Interviewer: The target is an mRNA interferase, with this sequence: MPEYKRGDVWLANLNPVTGSEQGRTRPVIIIQNEIANEYSPVVIIAAMTTTVGSQKYPTEVHVSAPEGGLRRDSVILLNQIRTIDKKRLIERWGRLSPKTMKKLDEALKISLGLVPL

The starting binder is a nanobody, numbered sequentially along its chain: QVQLQESGGGLEQPGGSLRLSCATSGVFTDPLHLGWYRQAPGKQRELVATFLGLTDKAYADFVEGRFTISRDNAKNTVYLQMNGLRPEDTAVYYCHAKVYDPVTRRNYNYWGQGTQVTVSS

This is the structural model for those sequences.
């Protein structure tokens, strides 16, 4: 079974540590295609935050716990995508539903300017 | 074959300290992850701290600066220094390694048998 799949929620280390700082660990969503998931040493992810505001933006996707193994209600930030080394993916928590991934795909298209509006 | 053997667990008072050790052996090159998980009765195994490659470290949020992971590559040993122990730290602590096998092109997870840490309430 492939270890890394699009839509997987992983606990990941996102920060380089400077001096005495401890690295931050937080959930991320794999958004990379499955061929790259299998063969690439890196992975493309979208960041998540637990700071949930009342306003909705077209590049954000709200996800309620416990979907994807999330411990807290979270917002996926499709304007905050990164390429990271796979070793930074610590532990798989779960997977987003197909419905949430459809919303994520639309938010990503907006973020990357792939849709005219 | 990769083997992991933990030691250093025991009973402590709240606020006390323990140092866990994990001796590693077998065919073992530069693991992707090398570190510690824990499991309390009736709960899922959860990350405590791990190396990511040679030098990068990650800690679970509940650690709150109380635990420090370190390693001695000459002795093939990874350590967990546990300070400020609390009753909720009571668990079996497992050494864990994630190792890429270039022949099979797959990652493999290895676990020790665990060492019990008990913090009195």
């Amino acid at each position: 079974m492939p270890e890394y799949k699009r839509g997987d929620v992983w606990l990941a280390n996102l920060n380089p540590v400077t001096g005495s700082e401890q690295g931050r660990t937080r959930p991320v969503i794999i958004i990379q295609n499955e061929i790259a998931n299998e063969y690439s040493p890196v992975v493309i992810i979208a960041a998540m935050t637990t700071t949930v505001g009342s306003q909705k933006y077209p590049t954000e996707v709200h996800v309620s716990a416990p979907e994807g193994g999330l411990r807290r209600d979270s917002v996926i930030l499709l304007n905050q995508i990164r390429t990271i080394d796979k070793k930074r993916l610590i532990e798989r928590w779960g997977r987003l539903s197909p419905k949430t991934m459809k919303k994520l795909d639309e938010a990503l298209k907006i973020s990357l300017g792939l849709v005219p509006l | 074959q990769v083997q992991l053997q933990e030691s250093g667990g025991g009973l402590e008072q709240p606020g006390g300290s323990l140092r866990l050790s994990c001796a590693t052996s077998g065919v073992f090159t530069d693991p992707l992850h090398l570190g510690w998980y824990r499991q309390a009765p009736g709960k899922q195994r959860e990350l405590v701290a791990t190396f990511l490659g040679l030098t990068d470290k990650a800690y679970a949020d509940f650690v709150e600066g109380r635990f420090t992971i370190s390693r001695d590559n000459a002795k093939n040993t990874v350590y967990l220094q546990m300070n400020g122990l609390r009753p909720e730290d009571t668990a079996v602590y497992y050494c864990h390694a994630k190792v890429y096998d270039p022949v099979t092109r797959r990652n493999y997870n290895y676990w020790g048998q665990g060492t019990q840490v008990t913090v009195s309430s």

Designer: Every structure and binding outcome here comes from computation rather than experiment.

Interviewer: The binder's Ala58, in CDR2, rests against the target's Asn13. Will the target be bound less tightly after Ala58 to Ser?

Designer: Yes, far less tightly, by prediction, and the mutant has no reliable placement on the target. Serine adds only a hydroxyl, so this spot may have little tolerance for extra bulk or polarity. The starting design remains the current lead.

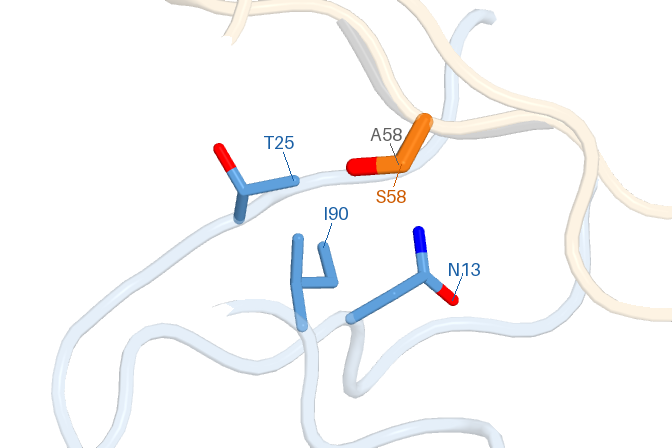
Ala58 to Ser, overlaid on the earlier design's pose, with the old side chain gray, the new one orange, and target residues Asn13, Thr25 and Ile90 blue. Here and below, any dashes link polar atoms that lie close in one sampled model; the text goes by what most predictions agree on, which may be fewer bonds.

Interviewer: In CDR3, Arg106 only grazes the target's Met1. Relative to the current lead, is the Arg106 to Lys mutant a tighter or a looser binder?

Designer: Neither; predicted affinity is about the same, so arginine stays. The lysine makes no lasting contact, while the binder's Asp56 gains a salt bridge to the target's Lys87. The side chain at 106 probably contributes little.

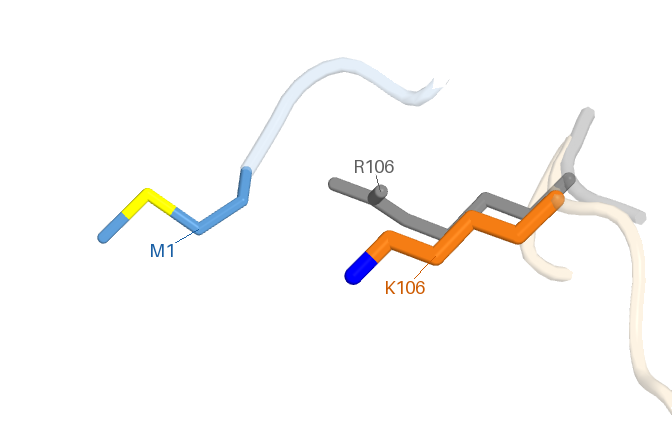
Arg106 to Lys, with the target's Met1.

Interviewer: Lys98, also in CDR3, forms a salt bridge with the target's Glu3. Would the Lys98 to Asn mutant bind more weakly than the current lead, or more strongly?

Designer: More weakly, the prediction says, so lysine is kept. Asparagine finds no steady partner, presumably because it is shorter and uncharged. The target's Lys87 picks up packing from the binder's Leu52 and a salt bridge from its Asp56, but these apparently do not compensate.

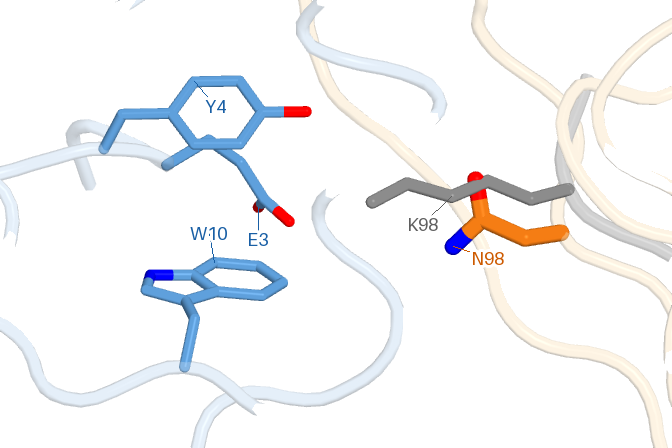
Lys98 to Asn, with the target's Glu3, Tyr4 and Trp10.

Interviewer: His33 in CDR1 hydrogen-bonds to the target's backbone at Lys87 and lies against its Ile90. Were the binder to carry His33 to Ile, how would it fare?

Designer: Likely far worse than the current lead, and no convincing bound arrangement emerges. Isoleucine offers a nonpolar surface, but its side chain cannot hydrogen-bond, and its branched shape may fit badly where a flat ring sits. Histidine stays.

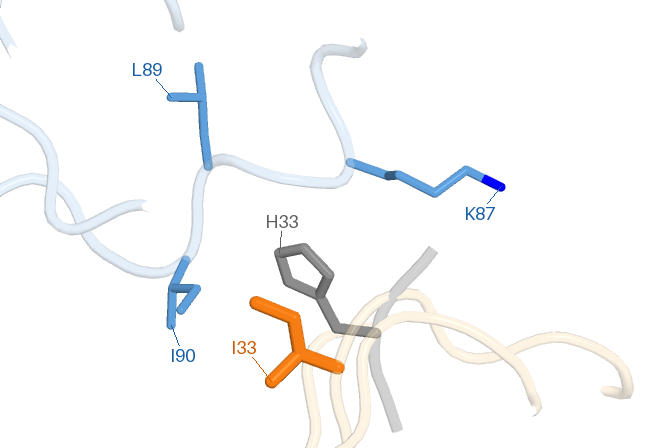
His33 to Ile, with the target's Lys87, Leu89 and Ile90.

Interviewer: Asn107 in CDR3 hydrogen-bonds to the target's Glu3 and Tyr4, and also presses against that glutamate. Is Asn107 to Gly likely to make the binder stickier?

Designer: No, it is predicted to be less sticky, and the mutation is dropped. Glycine bonds to Glu3 through its own backbone, but the Tyr4 bond and the packing disappear. Nearby, the binder's Arg105 gains contact with the target's Tyr39, and Arg106 bonds to the target's backbone at Met1. Losing the amide seems to outweigh those gains.

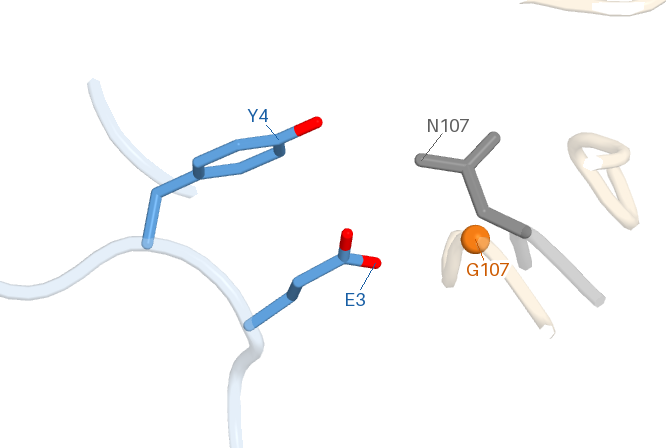
Asn107 to Gly, with the target's Glu3 and Tyr4.

Interviewer: Back to the binder's Arg106 and its glancing contact with the target's Met1. If the binder carried Arg106 to Thr, would binding get stronger?

Designer: No, modelled binding stays about the same, and the current lead is unchanged. Threonine has no persistent contact with the target. Since a short neutral residue does about as well as arginine or lysine, neither length nor charge appears important here.

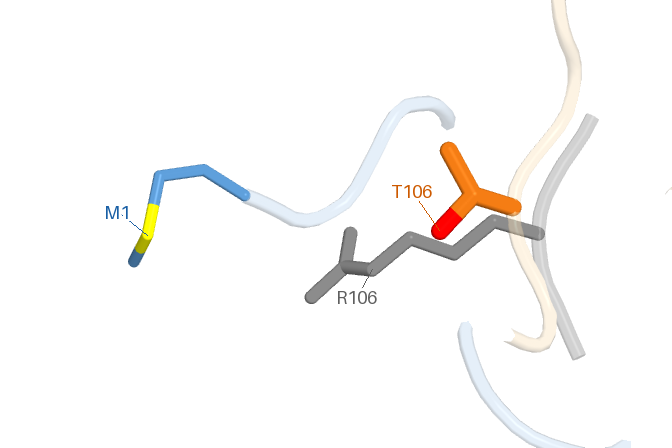
Arg106 to Thr, with the target's Met1.

Interviewer: Leu52 in CDR2 sits against the target's Asn13. Will the target be bound less tightly after Leu52 to Ser?

Designer: Yes, much less tightly in the prediction, so serine is not adopted. The mutant cannot be placed on the target with confidence. Replacing leucine with a small polar residue removes most of the hydrocarbon, which probably fills space between the two proteins.

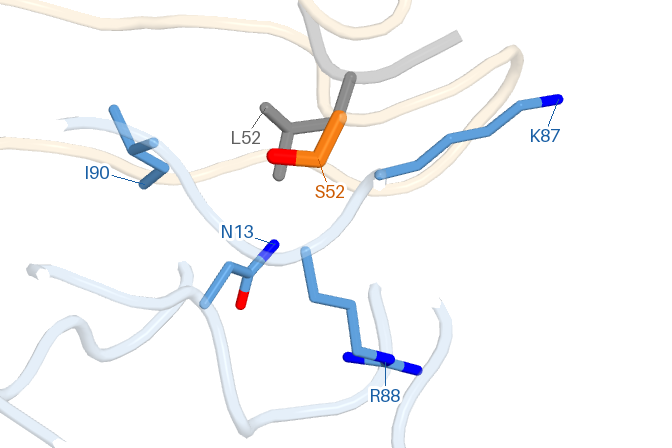
Leu52 to Ser, with the target's Asn13, Lys87, Arg88 and Ile90.

Interviewer: The binder's Asn107 links to the target's Glu3 and Tyr4. Relative to the current lead, is the Asn107 to Ser mutant tighter or looser?

Designer: Far looser, as computed, with no dependable binding geometry. Serine can hydrogen-bond, but it is shorter and lacks the amide's separate donor and acceptor groups, so it may not reach both partners. The contacts do not explain why it fares worse than glycine. Asparagine stays.

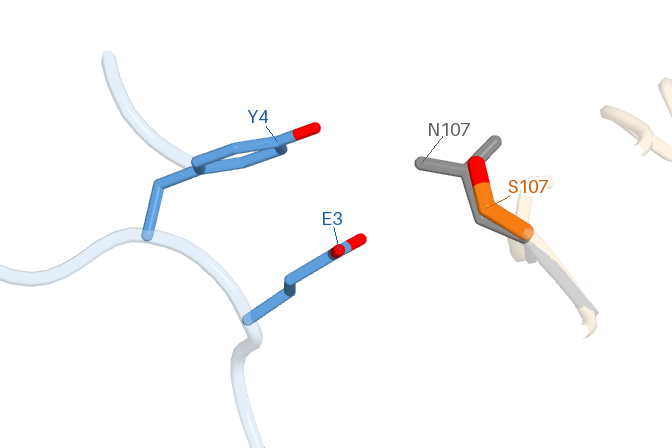
Asn107 to Ser, overlaid on the earlier design's pose, with the target's Glu3 and Tyr4.

Interviewer: Take Leu52 to His, at the binder position that leans on the target's Asn13. Would that mutant bind more weakly than the current lead, or more strongly?

Designer: It is expected to bind much more weakly, and is set aside. Its position on the target is uncertain. Histidine has the bulk that serine lacks, so size alone seems insufficient; the site probably prefers an aliphatic side chain to a polar ring.

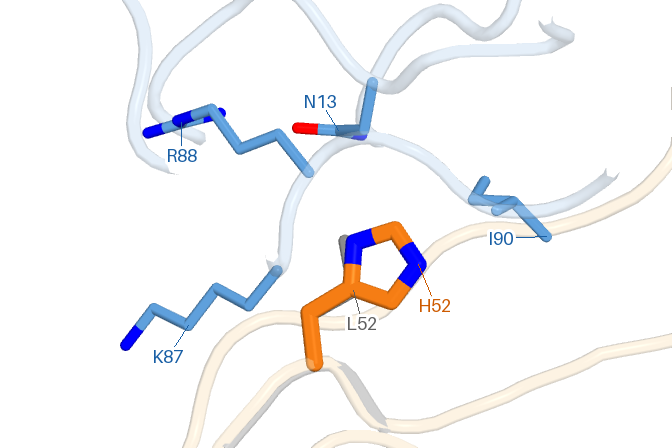
Leu52 to His, overlaid on the earlier design's pose, with the target's Asn13, Lys87, Arg88 and Ile90.

Interviewer: The binder's Ala58 also touches the target's Asn13. How would Ala58 to Gln fare against the current lead?

Designer: Likely far worse, with no trustworthy model of the complex. Glutamine could in principle hydrogen-bond with an asparagine, but it needs room to do so. Both it and serine are larger and more polar than alanine, which suggests a snug site suited to a methyl group. Alanine is retained.

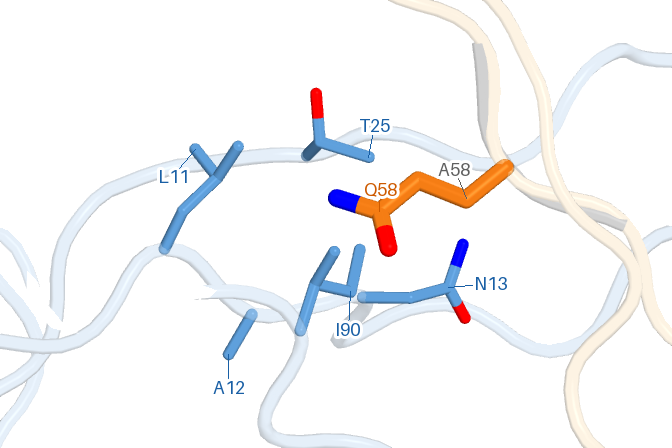
Ala58 to Gln, overlaid on the earlier design's pose, with the target's Leu11, Ala12, Asn13, Thr25 and Ile90.

Interviewer: Is Leu52 to Ile, again changing the CDR2 leucine that meets the target's Asn13, likely to make the binder stickier?

Designer: Yes, it is predicted to be stickier, and this mutant becomes the current lead. Ile52 nestles against the target's Lys87 and Ile90. It keeps leucine's size and nonpolar character but branches closer to the backbone, which may fit better against Ile90 and the hydrocarbon stretch of the lysine.

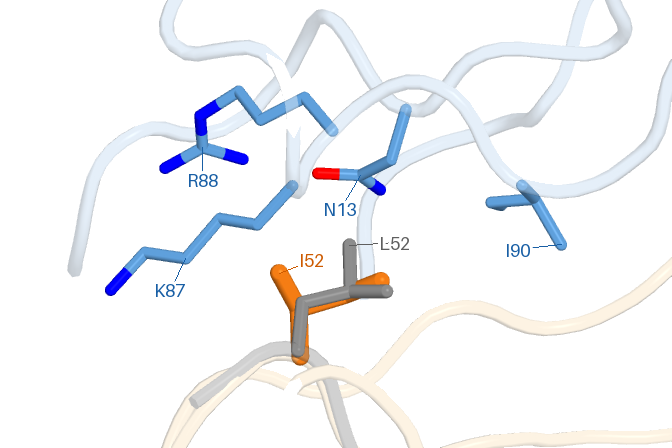
Leu52 to Ile, with the target's Asn13, Lys87, Arg88 and Ile90.

Interviewer: Pro31 in CDR1 has no steady contact with the target. If the binder carried Pro31 to Asn alongside Ile52, would binding get stronger?

Designer: Yes, computed binding strengthens, and the current lead now carries both mutations. Asn31 has no steady contact either, but others shift. The binder's Asp30 gains a salt bridge to the target's Lys87, and its His33 packs against that lysine instead of the target's Ile90. Framework Tyr37 meets the target's Glu91. Salt bridges are lost from binder Asp56 to target Arg88 and from binder Lys98 to target Glu3. The benefit looks indirect: removing proline's backbone constraint may let the loop settle differently.

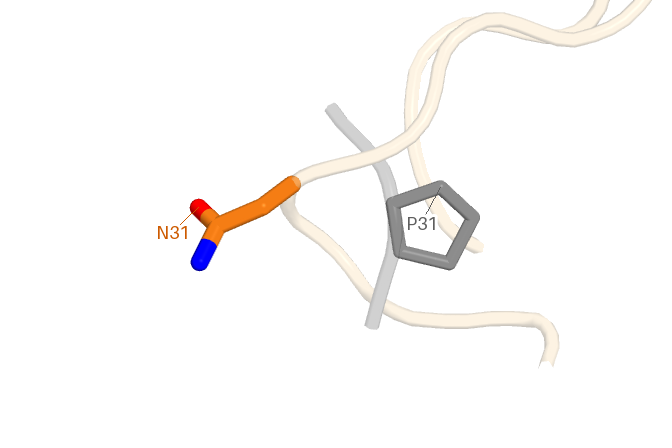
Pro31 to Asn, with no target residue near enough to be drawn.

Interviewer: So Asp30 in CDR1 now pairs with the target's Lys87. Will the target be bound less tightly after Asp30 to Thr?

Designer: Yes, less tightly, by prediction, so aspartate stays. Threonine has no stable partner. The binder's His33 moves its packing back to the target's Ile90, and Lys98 loses hydrogen bonds to the target's backbone at Leu89 and Ile90. The earlier salt bridges of the binder's Asp56 and Lys98 return, but seem worth less than the arrangement around Lys87.

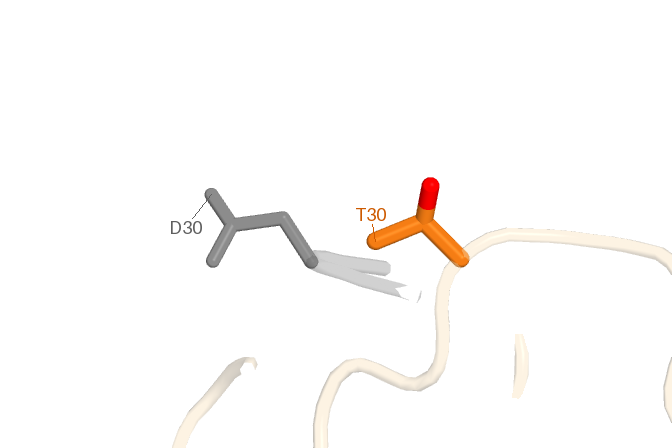
Asp30 to Thr, with the old binder overlaid on the new pose and no target residue near enough to be drawn.

Interviewer: And Asp30 to Ser, at the same salt bridge to the target's Lys87? Is that mutant tighter or looser than the current lead?

Designer: Looser, as modelled, and it is not kept. Serine makes no lasting contact, and the binder's His33 again shifts from the target's Lys87 to Ile90. Binder Tyr37 leaves target Glu91 and binder Lys98 loses its bond to target Leu89, though binder Asp56 regains target Arg88. With both neutral replacements falling short, the negative charge probably matters.

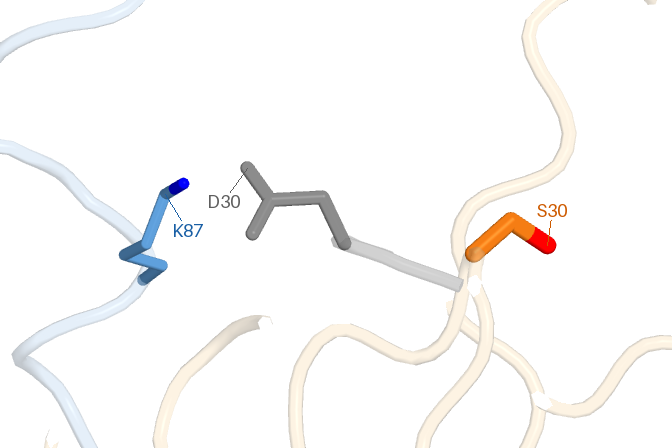
Asp30 to Ser, with the target's Lys87.

Interviewer: Arg105 in CDR3 forms a salt bridge with the target's Glu38, hydrogen-bonds to its backbone, and lies along both it and the neighbouring Tyr39. Would the Arg105 to Gly mutant bind more weakly or more strongly?

Designer: Far more weakly, the prediction says, so arginine remains. Glycine holds none of those contacts, and the binder's His33 also loses its hydrogen bond and packing with the target's Lys87. Arginine's long chain and charged tip suit this acidic, aromatic patch of helix, and may steady the wider interface.

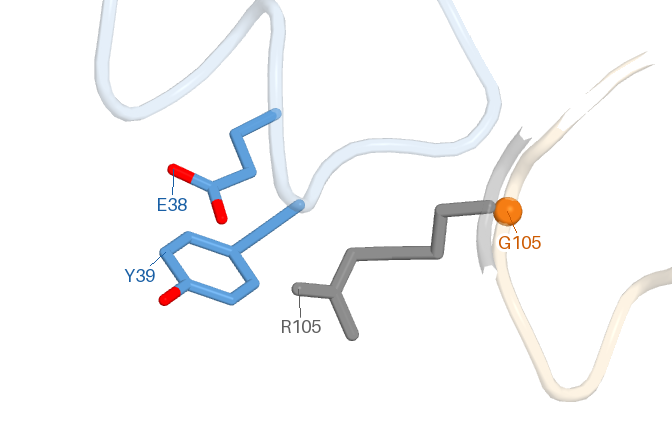
Arg105 to Gly, with the target's Glu38 and Tyr39.

Interviewer: Tyr59 in CDR2 uses its backbone to hydrogen-bond with the target's Thr25. Were the binder to carry Tyr59 to Asn, how would it fare?

Designer: Likely on par with the current lead, which keeps tyrosine. Asn59 makes the same bond to Thr25. A main-chain contact can survive a change of side chain, which probably explains why the ring is dispensable.

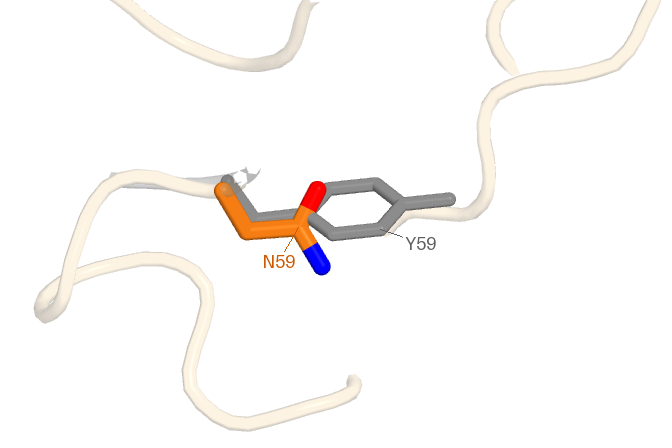
Tyr59 to Asn, with no target residue near enough to be drawn.

Interviewer: The binder's Asn107 still bonds to the target's Glu3 and Tyr4. Is Asn107 to Lys likely to make the binder stickier?

Designer: No, it is expected to be far less sticky, and no well-defined complex emerges. A positive charge near glutamate sounds attractive, but lysine may be too long here, and its side chain cannot accept a hydrogen bond as the amide can. The current lead stands.

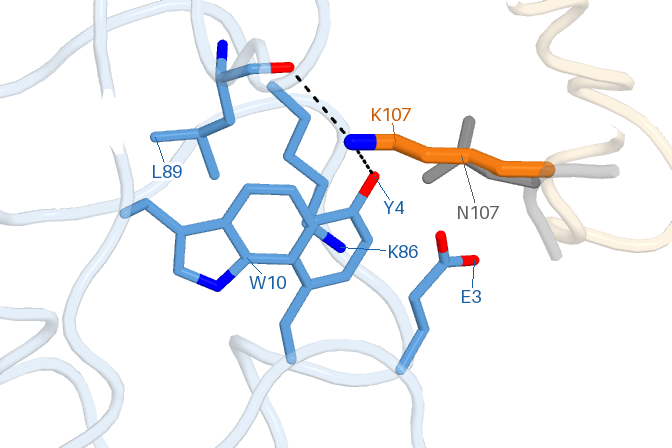
Asn107 to Lys, with the target's Glu3, Tyr4, Trp10, Lys86 and Leu89.

Interviewer: If the binder carried Asn107 to Thr, at that same contact with the target's Glu3 and Tyr4, would binding get stronger?

Designer: No, predicted binding weakens sharply, so asparagine is kept. The mutant has no reliable bound position. Threonine is close to asparagine in size, which suggests that the reach and bonding geometry of the amide are what count.

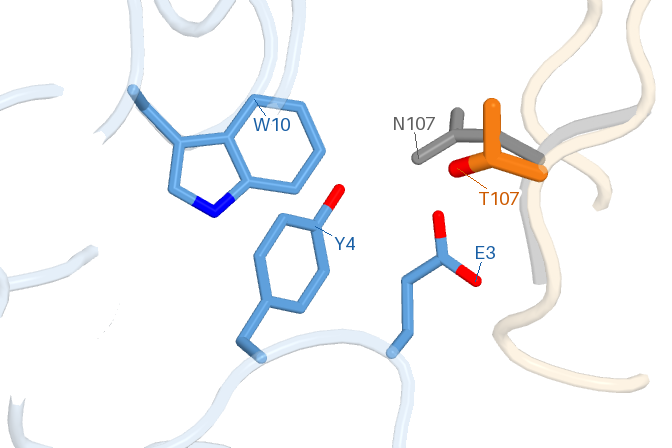
Asn107 to Thr, overlaid on the earlier design's pose, with the target's Glu3, Tyr4 and Trp10.

Interviewer: Which design comes out best overall?

Designer: The one carrying Leu52 to Ile and Pro31 to Asn. It is predicted to bind far better than the starting design, with moderate confidence in the modelled interface. Its sequence is: QVQLQESGGGLEQPGGSLRLSCATSGVFTDNLHLGWYRQAPGKQRELVATFIGLTDKAYADFVEGRFTISRDNAKNTVYLQMNGLRPEDTAVYYCHAKVYDPVTRRNYNYWGQGTQVTVSS

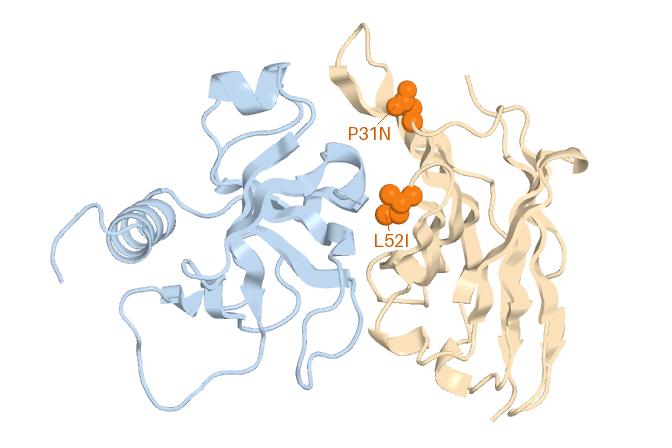
The whole final complex, with the target pale blue, the binder pale orange, and the side chains changed by Pro31 to Asn and Leu52 to Ile as orange spheres.

Interviewer: What does this target want from a binder?

Designer: The predictions favor a close fit around the target's Lys87, Ile90 and Asn13. On the binder, that means a negative charge at 30, histidine at 33 for packing and a bond to the target's backbone, an aliphatic residue at 52, preferably isoleucine, and a small alanine at 58. Asparagine is favored over proline at 31, probably through its effect on the loop.

In CDR3, they favor Lys98 to reach the target's backbone at Leu89 and Ile90, Arg105 for the target's Glu38 and Tyr39, and the amide of Asn107 for the target's Glu3 and Tyr4. Framework Tyr37, Gln44 and Leu47 also touch the target, though no mutant tests their importance. Binder positions 59 and 106 tolerate the replacements tried.

The predictions argue against polar residues at binder position 52, larger polar ones at 58, and isoleucine at 33. They also disfavor removing the charge at 30, 98 or 105, and replacing Asn107, even with another side chain that can hydrogen-bond.